Student: Our target is Rare lipoprotein A from a Verrucomicrobiota bacterium, or perhaps one domain of it. The binder is an 86-residue minibinder.
Target sequence: MKTLLLWAAVFTTGMSSAFAAPPPSEGTASWYGEEHRGKLMANGKRFNPDKLTAASWFYPLGAKVRVAVKAPRAPRRSVLVTITDRGPAPELVRGGRIIDLAHAAFRYLAPPDSGLVGVTVEYAR
Starting binder sequence: MRAYLAENKGHRLYARVEKKDENTLLVIIYDADSGEKPEDYPELFAFELPIDTPEEVIMAYIMEANMIYSGIEDENEVTVELIKEN

Here is the predicted structure of the unmutated complex.
């Protein structure tokens, strides 16, 4: 249904309308770290794994978003990140990976060895 | 509202503790090294705790946040101090 909603939005009047579908509010996060340091990001700057940044297809570059762990118990952790890049890879997005976090952001939410963590994502005010 | 400063030789974090709702405290962690005064500190992290969490437990989580942020493994190198209470 989500894919059909996206295609339906493409077929709305005007055809040049902005994105009609809201960003997914829930999914999984992964991370990327030192091996990517210095690579060019979509925002034109160089990646620094020690900064609170993220890659996403669902938010404009420069957006601030709050990424929170989907934990049933305390402490429910969250981190404020800036969207600086695009990703994850399309096949991973189809599998529910909605955001890739810089190492510094991910390590507060979950041990990096876990590889993945279930999250919510929303615009920060 | 209460505020704490968690610091070690390398990093200063400012923590605000607020009541989110009847059952929940919200602790917001800011980078105290990236501004001149608390209203200018950028937000980094946050966590939610039960409303009845003892202060010593709250301070331990703030210390843990500093250790994770700074990469320090020895809790004896981090201090957490209450600096504001309303």
Where do they meet?

Tutor: Binder strand 4, residues 44 to 50, runs beside the target strand holding Arg76 to Leu80, and binder helix 1 lies near the target's Arg107 and Tyr108. The target's Arg66, Asp50, Leu52, Ala74 and Pro75 complete the site. It is rich in arginine, with greasy patches between. All the structures here, and every gain, loss or lack of change in binding, are computed estimates, not measurements.

Student: The first mutant pairs glutamate 43 to alanine with leucine 49 to valine. Summarise its predicted binding consequence.

Tutor: In the parent sequence, Glu43 forms a salt bridge with the target's Arg66 and touches Leu80, while Leu49 rests on Pro75. Predicted binding is greatly reduced, so the parent sequence stays. The model gives no reliable placement for the mutant, so its contacts can't be read. Losing the negative charge opposite Arg66 probably hurts, but the two mutations can't be separated.

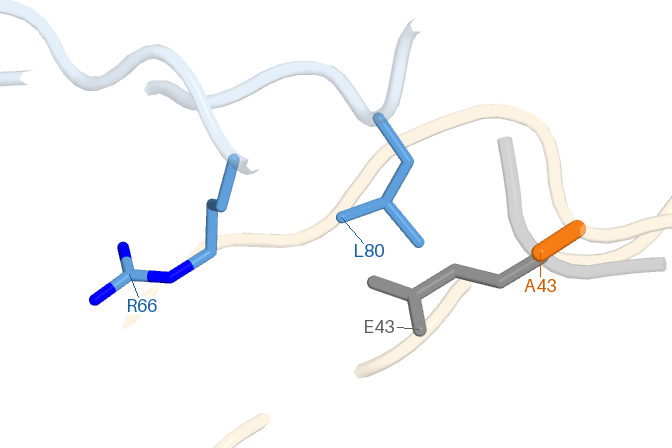
Glutamate 43 to alanine, near the target's Arg66 and Leu80, with the old side chain gray, the new one orange and the target blue. Dashes in these pictures mark polar contacts in a single prediction; the description keeps to bonds found in a majority of the models.

Student: Next, glutamate 48 to methionine with alanine 65 to serine. Does this sacrifice predicted binding strength?

Tutor: Glu48 pairs backbone to backbone with the target's Arg76 and adds a salt bridge to it. Ala65 only grazes Tyr108. Yes, much predicted strength is sacrificed, and the parent sequence is kept. Met48 keeps the backbone pairing and lies against Arg76, but has no charge to offer it, a likely part of the loss. Ser65 makes no lasting contact.

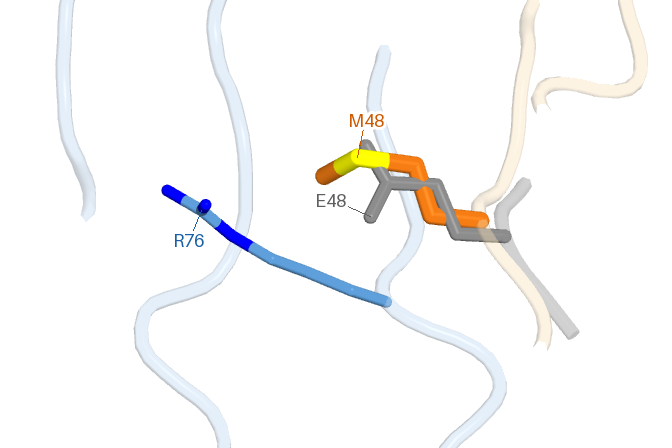
Glutamate 48 to methionine, beside the target's Arg76.

Student: What about glutamate 43 to aspartate alone? Is poorer binding to be expected?

Tutor: Glu43 still has its salt bridge to the target's Arg66 and its contact with Leu80. Yes, poorer binding is expected, and the mutant is dropped. Asp43 still touches Leu80 but loses the salt bridge, probably because its side chain is shorter. Elsewhere, the binder's Lys20 comes near the like-charged Arg76, and Ile68 no longer packs against Arg107.

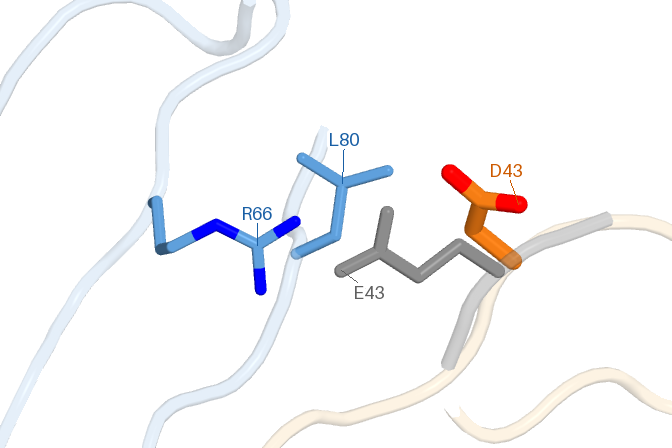
Glutamate 43 to aspartate, near the target's Arg66 and Leu80.

Student: Now phenylalanine 47 to methionine: a predicted help, a hindrance, or neither?

Tutor: Phe47 lies against the target's Pro75 and Arg77. The mutation is a predicted help, so this mutant becomes the parent sequence. Met47 keeps Pro75 but loses the packing on Arg77, so the contacts alone don't explain the gain. Perhaps a flexible, greasy side chain simply suits this spot better than a rigid ring.

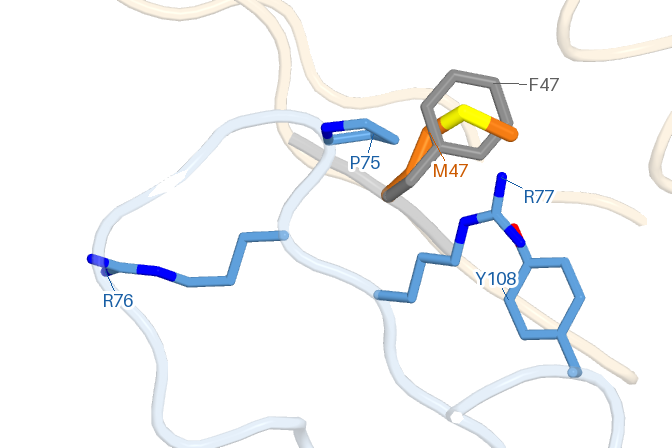
Phenylalanine 47 to methionine, among the target's Pro75, Arg76, Arg77 and Tyr108.

Student: With Met47 in place, take phenylalanine 45 to glycine. Is the target predicted to be held less tightly?

Tutor: Phe45 packs against the target's Leu52, Val79 and Tyr108. Yes, less tightly, by prediction, and the parent sequence stands. Gly45 has no side chain to fill that space and only grazes its neighbours. Tyr69 of the binder moves onto Tyr108, but that apparently doesn't make up for the lost ring.

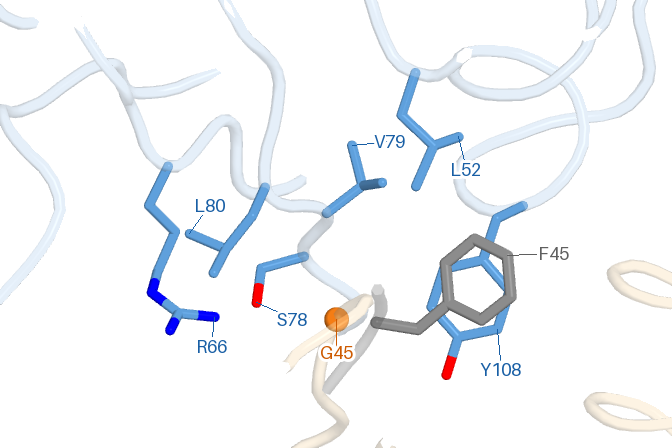
Phenylalanine 45 to glycine, with the target's Leu52, Arg66, Ser78, Val79, Leu80 and Tyr108.

Student: And the larger ring, phenylalanine 45 to tryptophan? Summarise the predicted consequence.

Tutor: The starting contacts are the same three: the target's Leu52, Val79 and Tyr108. Binding is predicted to be reduced, and the mutant isn't carried forward. Trp45 still reaches Val79 and Tyr108 but loses Leu52. The bulkier ring probably fits less well here.

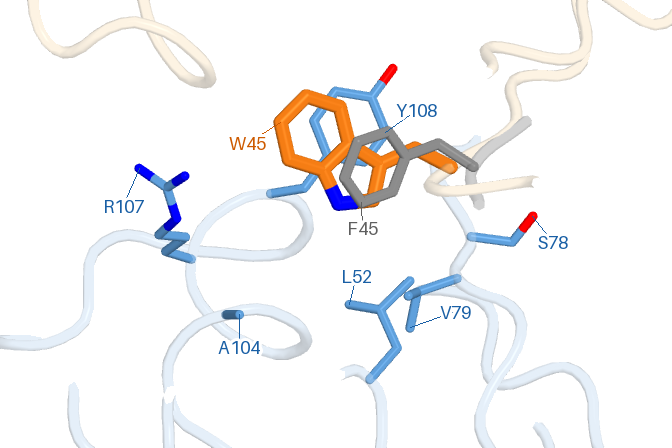
Phenylalanine 45 to tryptophan, with the target's Leu52, Ser78, Val79, Ala104, Arg107 and Tyr108.

Student: Glutamate 48 to glutamine is nearly the same size. Does it sacrifice predicted binding strength?

Tutor: In this parent sequence, Glu48 shows only its backbone pairing with the target's Arg76, though its negative charge remains close by. Yes, a great deal of strength is sacrificed in the prediction, so Glu48 stays. Gln48 keeps the same pairing. What it lacks is the charge, which suggests that Arg76 favors a negative partner even when no salt bridge is listed.

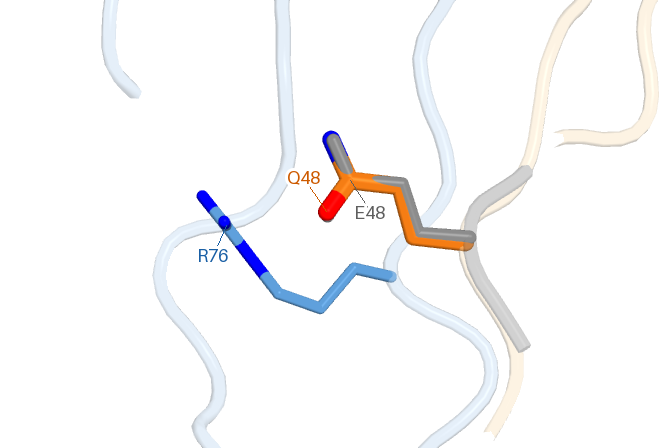
Glutamate 48 to glutamine, beside the target's Arg76.

Student: Then glutamate 48 to phenylalanine. Is poorer binding expected of this one?

Tutor: Glu48 again starts from its backbone pairing with the target's Arg76. Yes, much poorer binding is expected, and the mutant is set aside. The model finds no dependable pose, so any new contacts are unknown. Swapping a charged side chain for a greasy ring beside an arginine is a plausible cause.

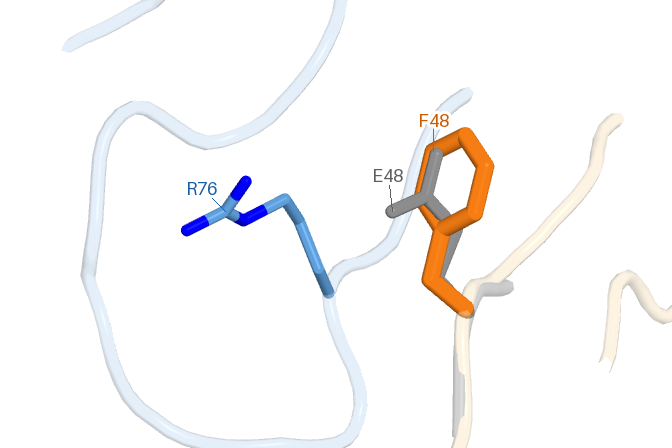
Glutamate 48 to phenylalanine, laid onto the earlier design's pose, beside the target's Arg76.

Student: Here is a fourfold mutant: aspartate 21 to serine, phenylalanine 45 to glycine, alanine 46 to glycine and methionine 47 back to phenylalanine. Your verdict?

Tutor: Asp21 has no steady contact with the target. Phe45 packs on Leu52, Val79 and Tyr108, Ala46 pairs through its backbone with Ser78, and Met47 touches Pro75. Together the mutations are a severe predicted hindrance, and the parent sequence remains. No trustworthy pose emerges. Two glycines may loosen the strand, but the blame can't be divided.

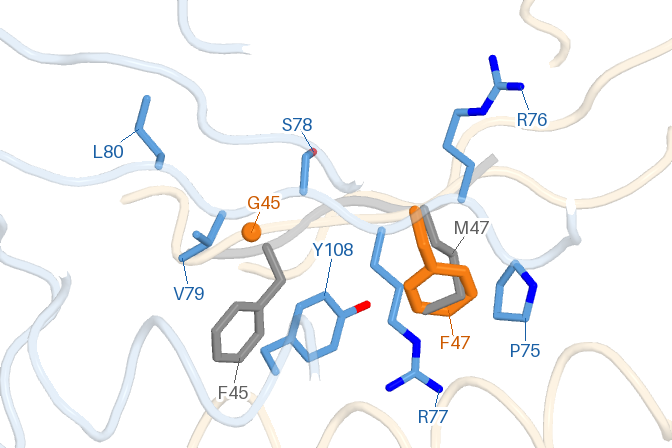
Phenylalanine 45 to glycine and methionine 47 to phenylalanine, laid onto the earlier design's pose, near the target's Pro75, Arg76, Arg77, Ser78, Val79, Leu80 and Tyr108.

Student: Another foursome: glycine 10 to glutamate, glutamate 56 to serine, tyrosine 69 to phenylalanine and glycine 71 to glutamine. Is the target predicted to be held less tightly?

Tutor: Residues 10, 56 and 69 make no steady contact beforehand, and Gly71 only brushes the target's Arg107. No, more tightly, according to the prediction, and all four mutations join the parent sequence. Gln71 now packs on Arg107, and the backbone of Phe69 hydrogen-bonds to it. The longer side chain at 71 may help, but no single mutation can take the credit.

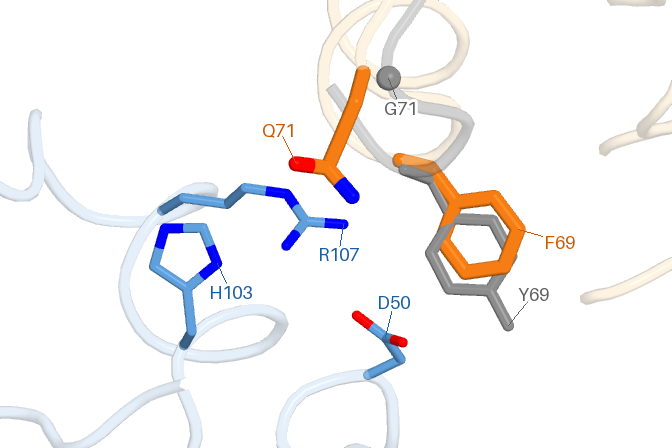
Glycine 71 to glutamine and tyrosine 69 to phenylalanine, near the target's Asp50, His103 and Arg107.

Student: From this new parent sequence, alanine 46 to tryptophan. Summarise the predicted consequence.

Tutor: Ala46 makes backbone hydrogen bonds with the target's Ser78 and Tyr108. Predicted binding is greatly reduced, so Ala46 is retained. Trp46 packs on Arg66 and Ser78 and keeps the Ser78 pairing, but the Tyr108 bond goes. Met47 loses Arg77, and Phe69 and Gln71 lose their contacts with Arg107, although Gln71 gains a hydrogen bond to Asp50. The bulk seems to disturb its neighbours.

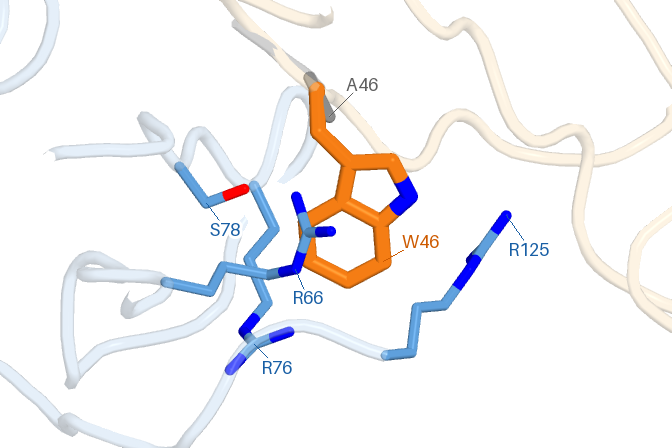
Alanine 46 to tryptophan, with the target's Arg66, Arg76, Ser78 and Arg125.

Student: Does glutamate 43 to methionine, joined with proline 50 to isoleucine, sacrifice predicted binding strength?

Tutor: Glu43 holds its salt bridge to the target's Arg66 and touches Leu80, while Pro50 sits on Ala74. Yes, the predicted sacrifice is large, and neither mutation is kept. The pose is too uncertain to read. Methionine can't supply the negative charge that Arg66 had opposite it, but the change at 50 may also contribute.

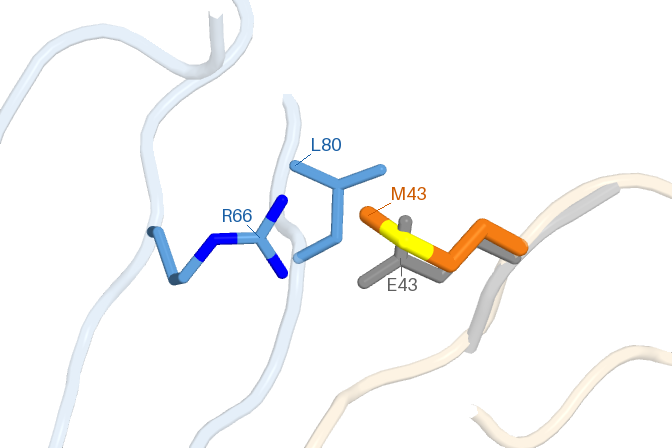
Glutamate 43 to methionine, laid onto the earlier design's pose, near the target's Arg66 and Leu80.

Student: Next come glutamate 43 to glutamine, tyrosine 61 to arginine, glutamate 64 to lysine and phenylalanine 69 to valine. Is poorer binding expected of this mutant?

Tutor: Glu43 and Glu64 form salt bridges with the target's Arg66 and Arg77. Tyr61 packs on Pro75, and the backbone of Phe69 bonds to Arg107. Yes, far poorer binding is expected, so the parent sequence holds. No reliable pose is available. Removing two negative charges and adding two positive ones near arginines probably hurts, though the shares are unknown.

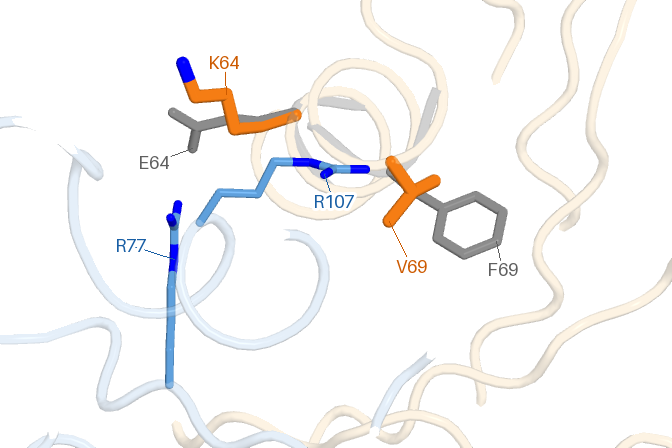
Phenylalanine 69 to valine and glutamate 64 to lysine, laid onto the earlier design's pose, near the target's Arg77 and Arg107.

Student: Glutamate 43 to histidine with leucine 44 to phenylalanine: a predicted help, a hindrance, or neither?

Tutor: Glu43 has the salt bridge to the target's Arg66 and the Leu80 contact. Leu44 packs on Leu52 and pairs with Leu80 through the backbone. It's a strong hindrance by prediction, and the parent sequence is unchanged. Phe44 keeps both of Leu44's contacts, while His43 has only a backbone hydrogen bond to Arg66. That points towards the lost negative charge, without clearing Phe44.

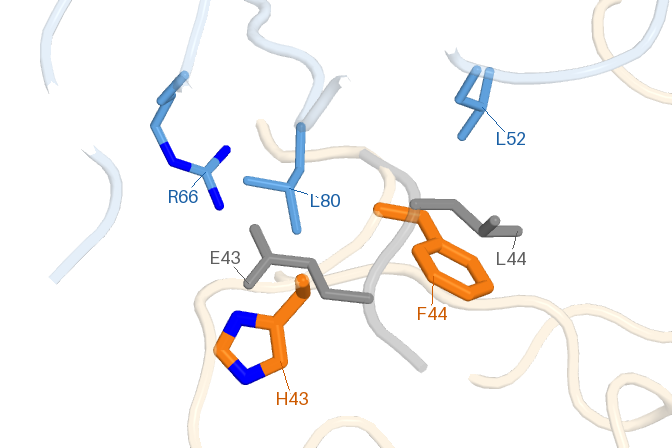
Leucine 44 to phenylalanine and glutamate 43 to histidine, near the target's Leu52, Arg66 and Leu80.

Student: Is lysine 37 to aspartate, in a loop, predicted to loosen the hold on the target?

Tutor: Lys37 has no steady contact with the target. No, about equally tight binding is predicted, so there's no reason to adopt the change. Asp37 touches nothing on the target either. Even a reversed charge seems to matter little this far from the interface.

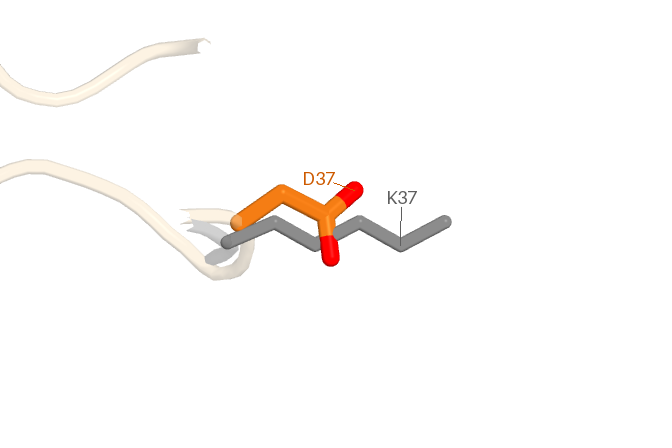
Lysine 37 to aspartate, with no target residue close enough to be drawn.

Student: Back to the strand: glutamate 48 to histidine. Summarise the predicted consequence.

Tutor: Glu48 pairs through its backbone with the target's Arg76. Binding is predicted to be reduced, and Glu48 stays. His48 keeps that pairing and packs on Arg76, but it lacks glutamate's negative charge, the likely drawback. Nearby, Gln71 comes to rest on Asp50, and the backbone bond from Phe69 to Arg107 is lost.

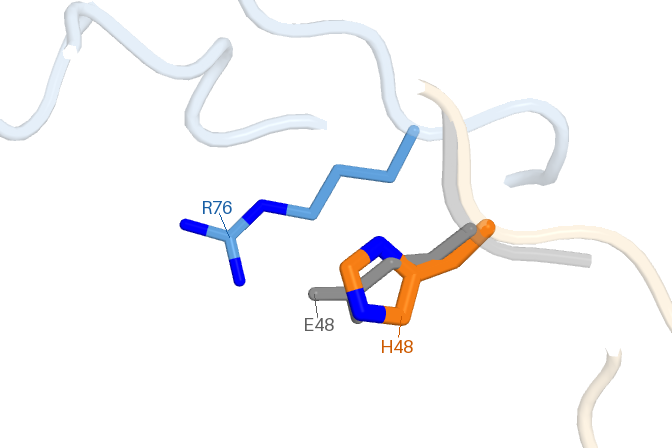
Glutamate 48 to histidine, beside the target's Arg76.

Student: Now phenylalanine 45 to glycine again, this time with glutamate 64 to lysine. Does the pair sacrifice predicted binding strength?

Tutor: Phe45 packs on the target's Leu52, Val79 and Tyr108, and Glu64 has a salt bridge with Arg77. No, predicted strength improves, and both mutations enter the parent sequence. Gly45 and Lys64 themselves only graze the target. However, Phe69 now packs on Leu52 and Tyr108, and Gln71 hydrogen-bonds to Asp50, while the backbone bond from Phe69 to Arg107 goes. Phe69 may be taking over part of Phe45's role. Nothing in the contacts explains why Lys64 would help.

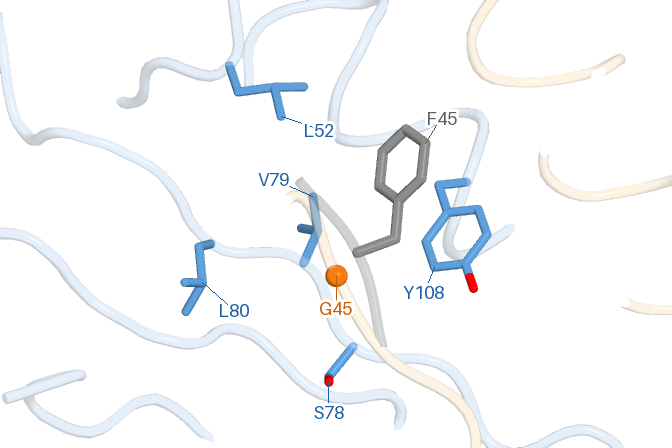
Phenylalanine 45 to glycine, with the target's Leu52, Ser78, Val79, Leu80 and Tyr108.

Student: On that parent sequence, try leucine 44 to glutamine, alanine 46 to leucine, glutamate 48 to isoleucine and glutamine 71 to lysine. Is poorer binding expected?

Tutor: Leu44 packs on the target's Leu52 and pairs with Leu80. Ala46 has backbone bonds to Ser78 and Tyr108, Glu48 pairs with and salt-bridges Arg76, and Gln71 bonds to Asp50 and packs on Arg107. Yes, much poorer binding is expected, and the parent sequence stands. The pose can't be trusted. Losing Glu48's charge is a likely factor, but four changes are tangled together.

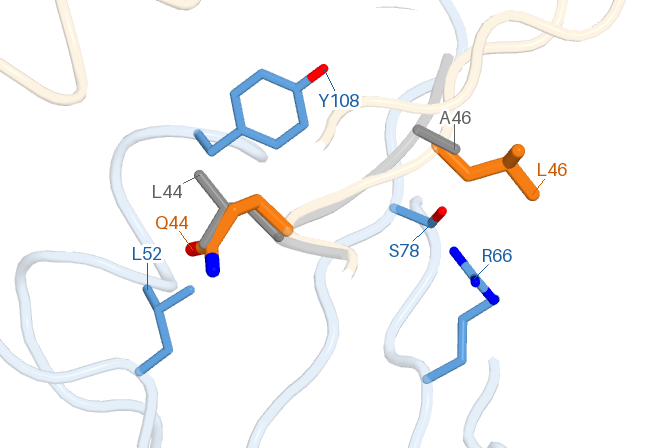
Leucine 44 to glutamine and alanine 46 to leucine, laid onto the earlier design's pose, near the target's Leu52, Arg66, Ser78 and Tyr108.

Student: So which design comes out on top?

Tutor: The parent sequence we've just kept, with methionine 47, glutamate 10, serine 56, phenylalanine 69, glutamine 71, glycine 45 and lysine 64. It is predicted to bind far better than the starting design.
Final binder sequence: MRAYLAENKEHRLYARVEKKDENTLLVIIYDADSGEKPEDYPELGAMELPIDTPESVIMAYIMKANMIFSQIEDENEVTVELIKEN

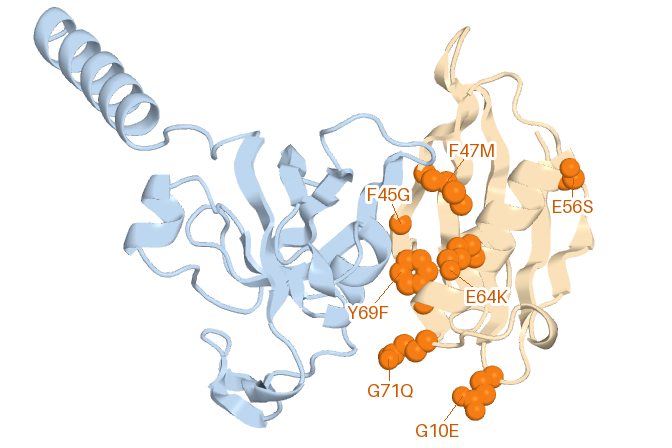
The whole final complex, with the target pale blue, the binder pale orange and the side chains that differ from the start shown as orange spheres.

Student: What does this target want from a binder?

Tutor: The predictions favor negative charge facing its arginines. Glu48, opposite Arg76, is the clearest case: glutamine, phenylalanine and histidine each do worse there alone. Glu43, opposite Arg66, is similar. Even aspartate falls short, and every other replacement fails, though always in company.

Position 46 wants to stay small, since tryptophan is strongly disfavored. Position 47 favors methionine over phenylalanine beside Pro75. Leu44, Leu49 and Tyr61 supply greasy contacts worth keeping, but their replacements were only tried in combinations.

Position 45 depends on its surroundings. Glycine loses out alone, yet is accepted alongside Lys64 once Phe69 and Gln71 are present. Those two appear useful against Leu52, Tyr108, Asp50 and Arg107, though neither was tested alone. Lys64 is no general licence for positive charge near Arg77.

So the predictions favor avoiding three things: stripping the charge from 43 or 48, crowding 46, and expecting much from residues far from the interface, such as 37.